Biochemist: Which surface of the target does the binder cover?

Structural biologist: The mostly looped C-terminal end of a pentapeptide repeat-containing protein from Cyanobacteriota. The binder is a helical minibinder of 94 residues. The structures and outcomes are all computed, so however reasonable an effect on binding sounds, it is a prediction without a measurement behind it.

Biochemist: The target sequence is MRANFRKAHLNQSVLRDANLTRAYLGDAHLEEADIRGATFKFAYLSQANLKGANLCGANLTDAKISEEQLAQAKTNWATILPSGKRRIW

The starting binder is SAADVERYQRLDDAEVRRVGRVANEVLARVLSRNSRRSDIIAALRRSAERYTGLARLGVRLMLNEVKRRARALEGKGGDAAFRADLLERLARSQ

Backbone model:
Amino acid sequence: MRANFRKAHLNQSVLRDANLTRAYLGDAHLEEADIRGATFKFAYLSQANLKGANLCGANLTDAKISEEQLAQAKTNWATILPSGKRRIW
Amino acid sequence: SAADVERYQRLDDAEVRRVGRVANEVLARVLSRNSRRSDIIAALRRSAERYTGLARLGVRLMLNEVKRRARALEGKGGDAAFRADLLERLARSQ
Repeated sequence: MRANFRKAHLNQSVLRDANLTRAYLGDAHLEEADIRGATFKFAYLSQANLKGANLCGANLTDAKISEEQLAQAKTNWATILPSGKRRIW
Repeated sequence: SAADVERYQRLDDAEVRRVGRVANEVLARVLSRNSRRSDIIAALRRSAERYTGLARLGVRLMLNEVKRRARALEGKGGDAAFRADLLERLARSQ
């Protein structure tokens, strides 16, 4: 069972440390959202708008997300990338 | 170097946070004191030589990324634009 947030309007929401494992977030609106420390393991983020979203410390292991989407968000050394590797800077 | 990256990937969460904090603080200090691209890189290189252990690892990884950015922005604005790019990336890394 996975949470369905497809096309959800979550701009500027506060979802710190949220467990979004396997969540479906396709086409979700997450501009400027505070999602620090959230887990997105195996989540589907295809076409989600992450411009300005704060993903510092988030765990994106095996998430479906493009490099372009990630480049629009804030990440830090603690962020775990889809590859399972830690971000550098 | 590949060895540095490999070592970093094996660190636990607390060590990674320490590495990142030190590296970010060093970069912030360097950017506050230097405006020219060459001076920023030279100051980071000198900083890397002053540290040992995990602190040195963090500064060395940061330096490599800064040099990569310098190459990517070659011919695309002056030193002020380069410095601003680093400040923006530093803010995103908080």

How do they meet?

Structural biologist: Binder helices 1, 2, 4 and 5 gather around the target's Trp77, Ile88 and Trp89, while the target's Arg86 forms a salt bridge with binder Asp13. That is our first working design, and each mutant is built on and compared with the best so far.

Biochemist: What does Arg17→Gln + Asn24→Leu + Glu65→Pro + Arg89→Met do to the binder?

Structural biologist: It ranks worse, with no reliable placement on the target. Leucine cannot keep Asn24's hydrogen bond to the target's Trp77, and proline may distort helix 4 where Glu65 lay against the target's Ile88 and Trp89. Neither can be blamed separately.

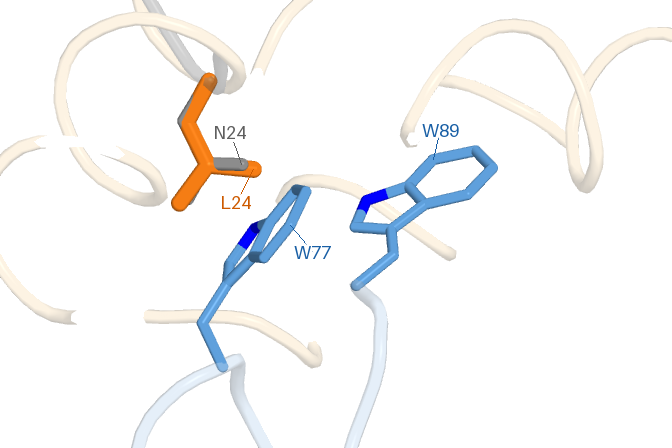
Asn24→Leu, overlaid on the earlier pose near target Trp77 and Trp89, with the old side chain gray, the new one orange and target residues blue. Throughout, dashed lines are the polar contacts of just the one model drawn; the description keeps to bonds found in a majority of the models.

Biochemist: And Met62→Ile + Arg89→Tyr?

Structural biologist: That mutant is inferior by the score. Both original side chains, in helices 4 and 5, rest on the target's Trp89. Their replacements could suit an aromatic ring in principle, but the binding mode is too uncertain to show what happens.

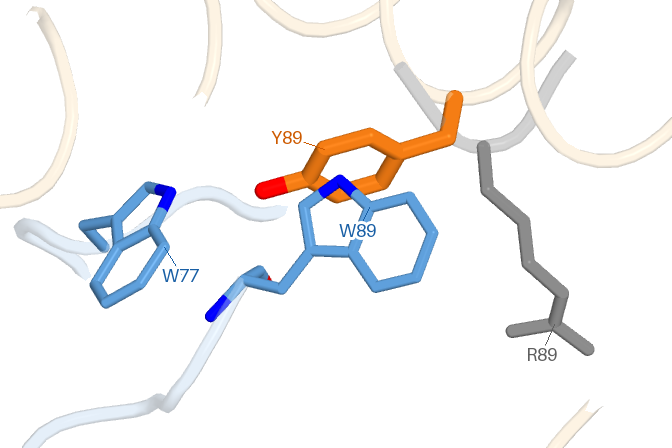
Arg89→Tyr, overlaid on the earlier pose beside target Trp77 and Trp89.

Biochemist: How about Tyr8→Met + Tyr51→Phe + Glu65→Gln?

Structural biologist: The ranking is about level. In helix 1, Tyr8 hydrogen-bonds to the target backbone at Trp77 and Arg87 and packs widely there; methionine, lacking the hydroxyl, keeps only the Trp77 packing. Gln65 touches the target's Ile88 but leaves Trp89, and loop position 51 stays off the target. New contacts from binder Val16 and Arg17 to the target's Ala78 may offset the losses.

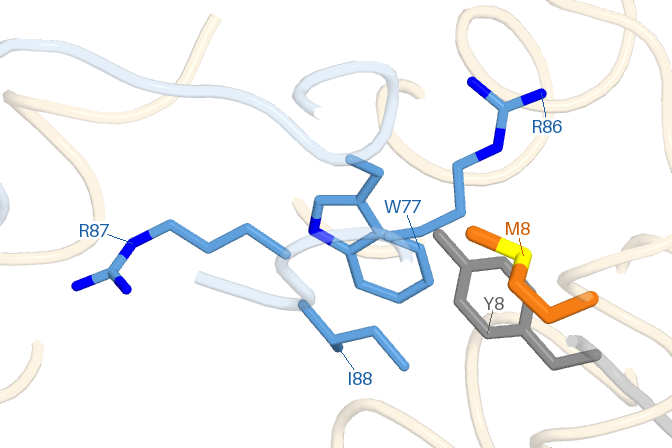
Tyr8→Met with target Trp77, Arg86, Arg87 and Ile88.

Biochemist: What about Tyr8→Gln + Asp13→Tyr + Ser93→Trp?

Structural biologist: Far worse by the score, and the pose is uncertain. Losing Asp13 in helix 2 removes the salt bridge to the target's Arg86. Glutamine offers less nonpolar surface than Tyr8, and tryptophan may crowd the spot where little Ser93 met the target's Trp89.

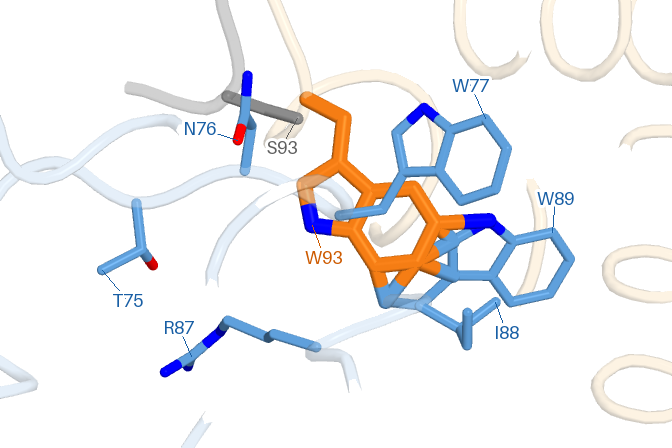
Ser93→Trp among target Thr75, Asn76, Trp77, Arg87, Ile88 and Trp89.

Biochemist: How does Tyr8→Lys + Arg92→His fare?

Structural biologist: It ranks much worse, without a dependable pose. Lysine would bring positive charge near the target's Arg86 and Arg87, which may repel it. Histidine is probably too short to copy the hydrogen bond from Arg92, in helix 5, to the target's Ala71 backbone.

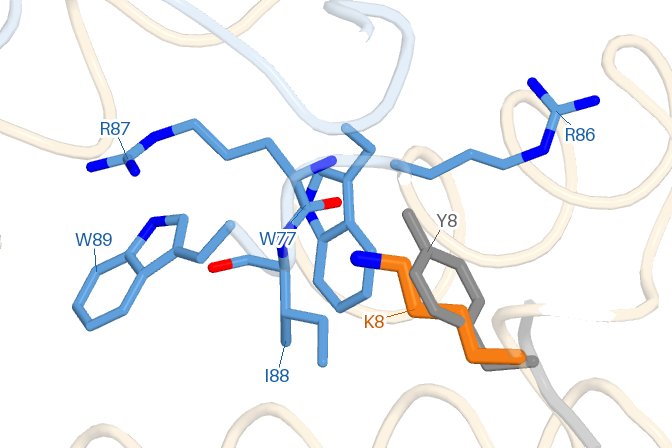
Tyr8→Lys, overlaid on the earlier pose near target Trp77, Arg86, Arg87, Ile88 and Trp89.

Biochemist: And Leu61→Asn + Leu86→Gln?

Structural biologist: This one ranks worse. Binder Leu61 covers the target's Trp77 and Ile88, and binder Leu86 meets its Trp89. Polar amides are plausibly poor substitutes against such greasy surfaces, though no clear pose emerges to confirm that.

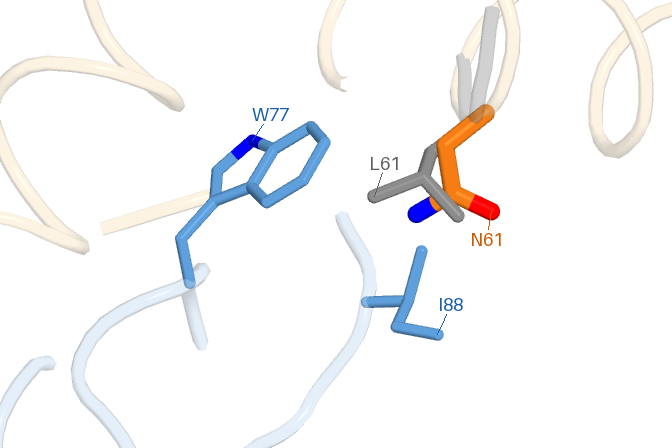
Leu61→Asn, overlaid on the earlier pose beside target Trp77 and Ile88.

Biochemist: What comes of Val16→Asp + Glu65→His + Leu86→Met?

Structural biologist: A far inferior score, with the binder's position unresolved. Val16 in helix 2 sits against the target's Trp77 and Arg86, and burying a carboxylate there could be costly even near an arginine. The other changes both alter neighbors of the target's Trp89, so the cause is not isolated.

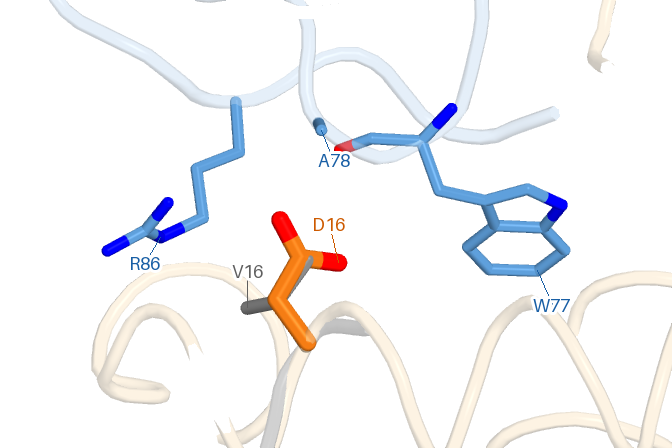
Val16→Asp, overlaid on the earlier pose near target Trp77, Ala78 and Arg86.

Biochemist: What about Met62→Ile + Glu65→Gln?

Structural biologist: It ranks better and becomes the working design. Ile62 still meets the target's Trp89, and Gln65 still lies against its Ile88 and Trp89, so the contacts alone don't explain the gain. A neutral amide may be cheaper to bury than a carboxylate, but each change has already appeared in a mutant that brought no improvement.

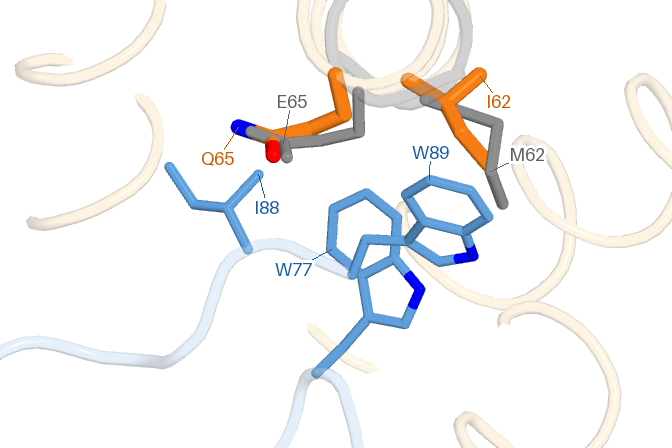
Glu65→Gln and Met62→Ile with target Trp77, Ile88 and Trp89.

Biochemist: With those in place, how does Tyr8→Met + Arg89→Tyr do?

Structural biologist: It is inferior to the working design by the score. Tyr8's hydrogen bonds to the target backbone go, and the binder side chain against the target's Trp89 becomes a ring. The pose is too doubtful to show what replaces the old contacts.

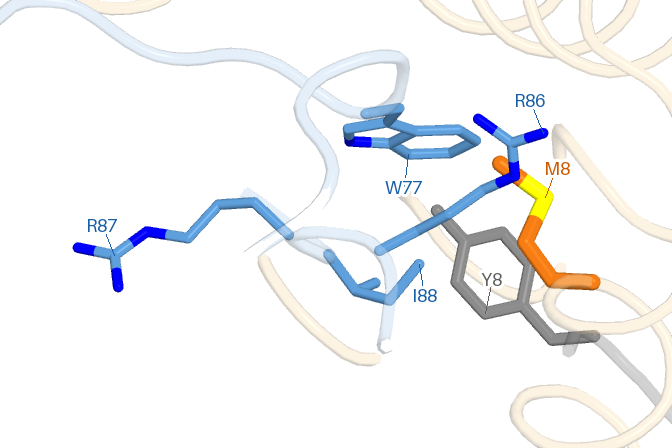
Tyr8→Met beside target Trp77, Arg86, Arg87 and Ile88.

Biochemist: And Arg69→Gln + Arg89→Tyr?

Structural biologist: That ranks far worse, again with no trustworthy pose. Binder Arg89 lies against the target's Trp89, and Arg69 in helix 4 just grazes it. Arginines can stack on tryptophan, so removing both might matter, but that is conjecture.

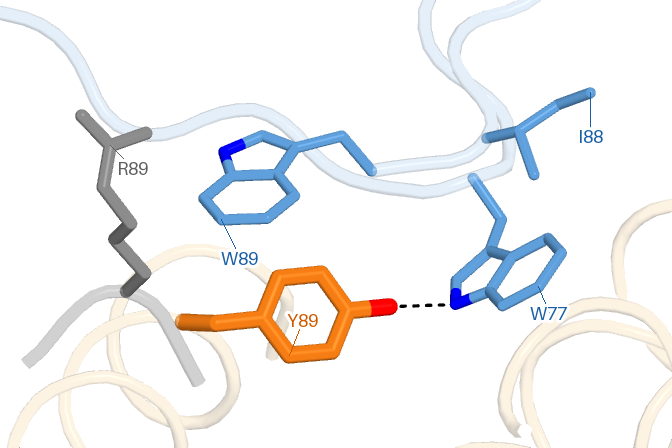
Arg89→Tyr near target Trp77, Ile88 and Trp89.

Biochemist: What of Tyr8→Met + Arg17→Ala + Arg89→Tyr?

Structural biologist: The score is essentially unchanged, and the working design stays. Met8 packs against the target's Trp77 and Ile88, while Tyr89 hydrogen-bonds to its Trp77 and touches its Trp89. Ala17 brushes the target's Asn76 and Ala78, where arginine had no stable contact. Since the same mutant without Arg17→Ala ranks worse, the small side chain seems helpful in this setting.

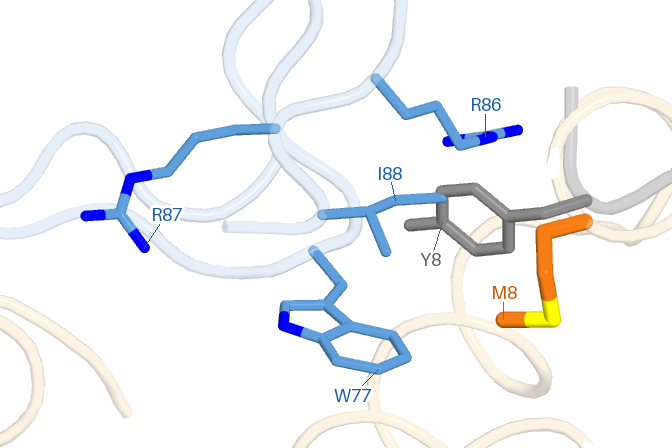
Tyr8→Met against target Trp77, Arg86, Arg87 and Ile88.

Biochemist: And Tyr8→Met + Tyr51→Phe + Arg89→Tyr?

Structural biologist: It ranks much worse, and the docking is unreliable. The changes at 8 and 89 do less harm by themselves, so Tyr51→Phe appears costly in this combination. Binder Tyr51 has no lasting hold on the target, so contacts cannot say why.

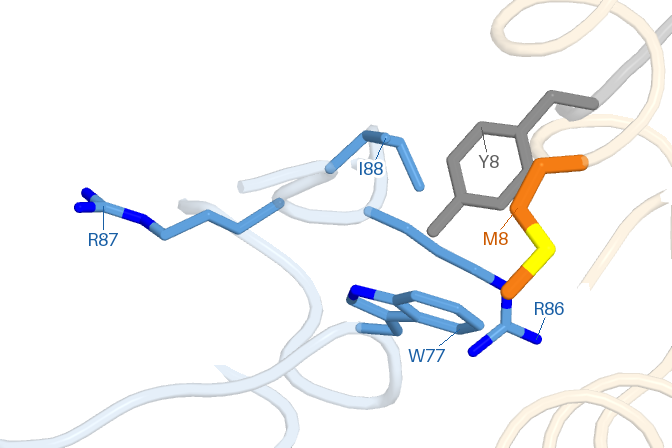
Tyr8→Met near target Trp77, Arg86, Arg87 and Ile88.

Biochemist: How about Tyr8→Pro + Val19→Ile + Leu61→Val + Arg92→Gln?

Structural biologist: Far inferior by the score, with no convincing pose. Tyr8, Val19 and Leu61 all touch the target's Trp77, so much of its surroundings is reshaped at once, and proline may also disturb helix 1. Arg92 only skims the target's Lys74 and Thr75 in the working design.

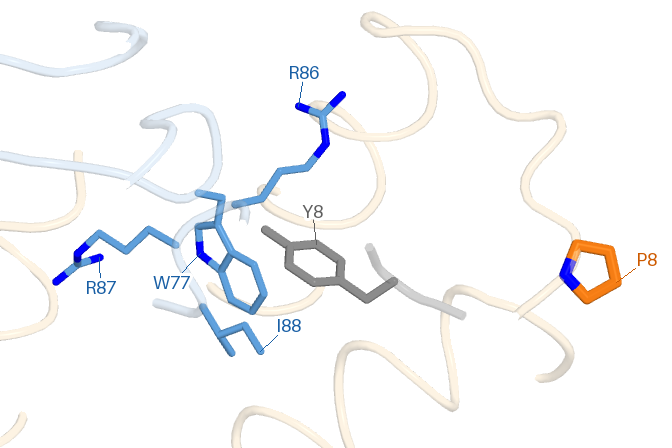
Tyr8→Pro, overlaid on the earlier pose near target Trp77, Arg86, Arg87 and Ile88.

Biochemist: What does Tyr8→Met + Arg89→Tyr + Leu90→Ile give?

Structural biologist: A superior score, so all three changes carry forward. The binder shifts: Met8 meets the target's Trp77 and Ile88, and Tyr89 lies on its Asn76. Binder Ile62 now packs against the target's Trp77, and Gln65 hydrogen-bonds to it, while Asn24 lets go. Leu90→Ile is the only difference from a mutant that ranks worse, yet it gives up a faint contact with the target's Trp89. I infer an indirect effect, perhaps on how helix 5 sits.

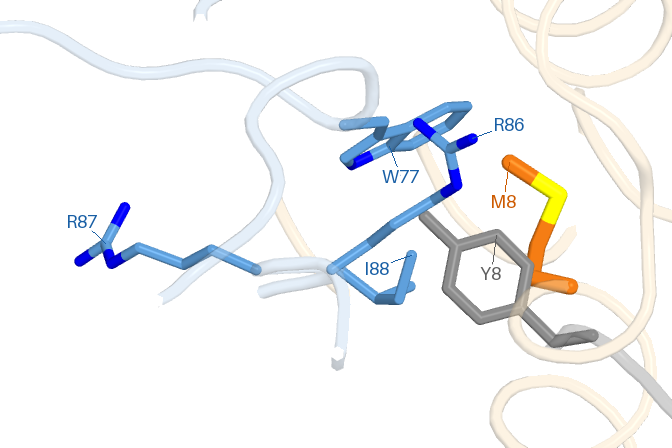
Tyr8→Met alongside target Trp77, Arg86, Arg87 and Ile88.

Biochemist: From there, Glu88→Val + Tyr89→Ser + Arg92→Gly?

Structural biologist: It ranks far worse, and no pose is well supported. In the working design, binder Glu88 forms a salt bridge with the target's Lys74, Tyr89 covers its Asn76, and Arg92 packs on its Cys56 and Lys74 and hydrogen-bonds to its Thr75 backbone. Shrinking them all probably strips helix 5 of its grip.

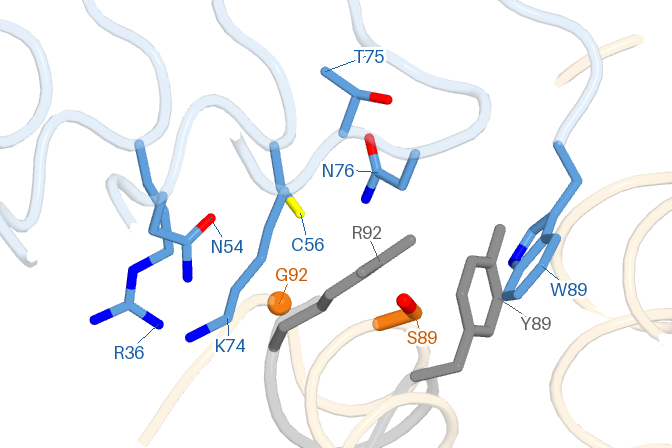
Arg92→Gly and Tyr89→Ser near target Asn54, Cys56, Lys74, Thr75, Asn76 and Trp89.

Biochemist: And Ala23→Leu + Ile62→Ser + Arg68→Met?

Structural biologist: The mutant is inferior by the score. Leu23 keeps contact with the target's Trp77, and Met68 with its Trp89, but Ser62 no longer reaches Trp77, and Gln65's hydrogen bond to that ring disappears. Lost nonpolar cover is a plausible cause, though the larger Leu23 could also contribute.

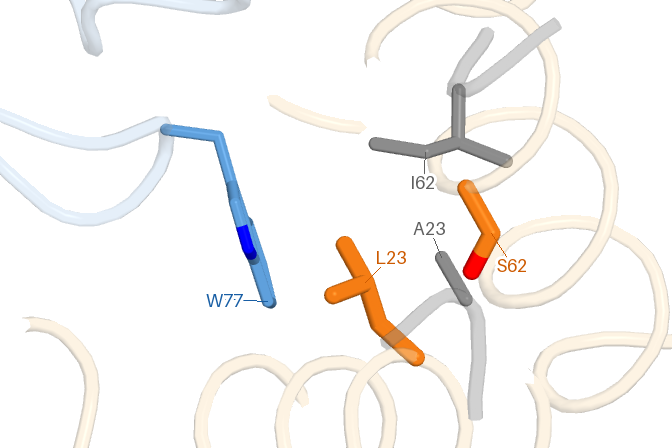
Ala23→Leu and Ile62→Ser around target Trp77.

Biochemist: What about Gln9→Glu + Asp12→Lys + Glu88→Tyr?

Structural biologist: It ranks much worse. The pose shifts, although Glu9 keeps glutamine's contacts with the target's Lys85 and Arg86. Lys12 puts positive charge at the fringe of that Arg86, and Tyr88 trades the salt bridge with the target's Lys74 for a hydrogen bond to its Ala71 backbone. Poorer charge matching may be involved.

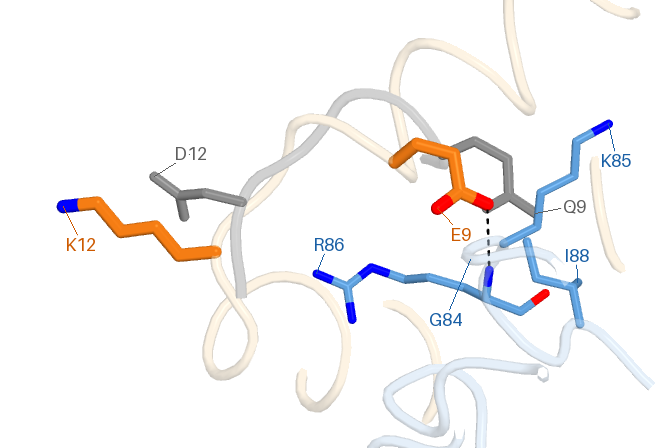
Gln9→Glu and Asp12→Lys near target Gly84, Lys85, Arg86 and Ile88.

Biochemist: How does Arg17→Ala + Leu27→Ile + Tyr51→Phe + Arg68→Leu fare?

Structural biologist: It ranks better, and this becomes the working design. Ala17 gives up arginine's hydrogen bond to the target's Gly57 backbone, Leu68 leaves the target's Trp89, and positions 27 and 51 remain out of contact. As the binder shifts, its Asp13 meets the target's Ala78, Val19 meets Trp77, and the Leu11 backbone bonds to Arg86, though Glu88's salt bridge is lost. Alanine may let helix 2 settle closer, consistent with its earlier showing, but the four changes share the credit.

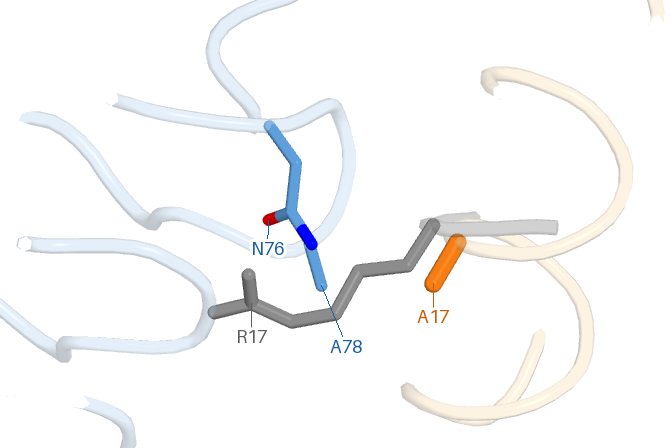
Arg17→Ala near target Asn76 and Ala78, with the old binder overlaid on the new pose.

Biochemist: And Leu61→Val + Gln65→His + Val66→Phe?

Structural biologist: By the score it is far inferior. Val61 moves from the target's Trp77 to its Trp89, and His65 stays on Trp89, but Phe66 loses that ring, as do binder Ile62, Arg69 and Leu86. The altered side-chain shapes along helix 4 seem to spoil the pocket around it.

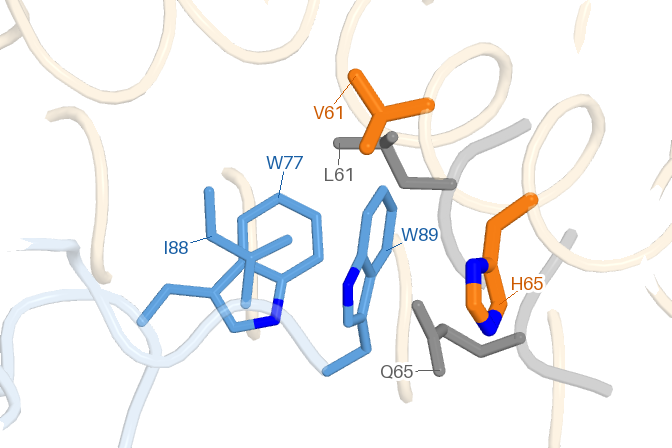
Leu61→Val and Gln65→His with target Trp77, Ile88 and Trp89.

Biochemist: Which design is best overall?

Structural biologist: The working design, carrying Tyr8→Met + Arg17→Ala + Leu27→Ile + Tyr51→Phe + Met62→Ile + Glu65→Gln + Arg68→Leu + Arg89→Tyr + Leu90→Ile. It ranks far better than the start, and its interface is predicted with confidence.

Its sequence is SAADVERMQRLDDAEVARVGRVANEVIARVLSRNSRRSDIIAALRRSAERFTGLARLGVRLILNQVKLRARALEGKGGDAAFRADLLEYIARSQ

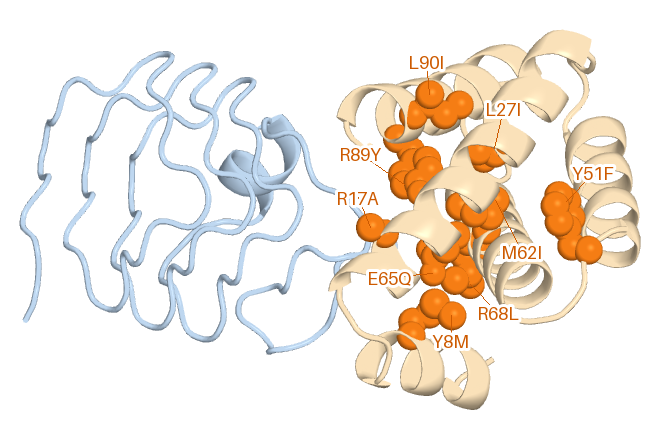
The whole final complex, with the target pale blue, the binder pale orange and side chains that differ from the start as orange spheres.

Biochemist: So what does this target want from a binder?

Structural biologist: The predictions favor a close, largely nonpolar fit around its two tryptophans. The target's Trp77 is enclosed by binder Met8, Val16, Val19, Ala23, Leu61 and Ile62. Its Trp89 is held by Ile62, Val66, Leu86, neutral Gln65, Arg69 and Tyr89, which also hydrogen-bonds to Trp77. At the rim, they favor acidic Asp13 and hydrogen bonds from Gln9 and the Met8 and Leu11 backbones to the target's Arg86, along with backbone pairing of Arg92 and Gln94 with its Thr75. A small residue at binder position 17 and isoleucine at 90 appear useful alongside Met8 and Tyr89.

The predictions disfavor mutants with prolines in the contact helices, polar replacements at binder positions 16, 61 or 62, lysines near the target's Arg86, or a pared-down helix 5. Those warnings come from combined changes, and context matters: Tyr8→Met + Arg89→Tyr ranks worse alone but better with Leu90→Ile, so changes are best judged together.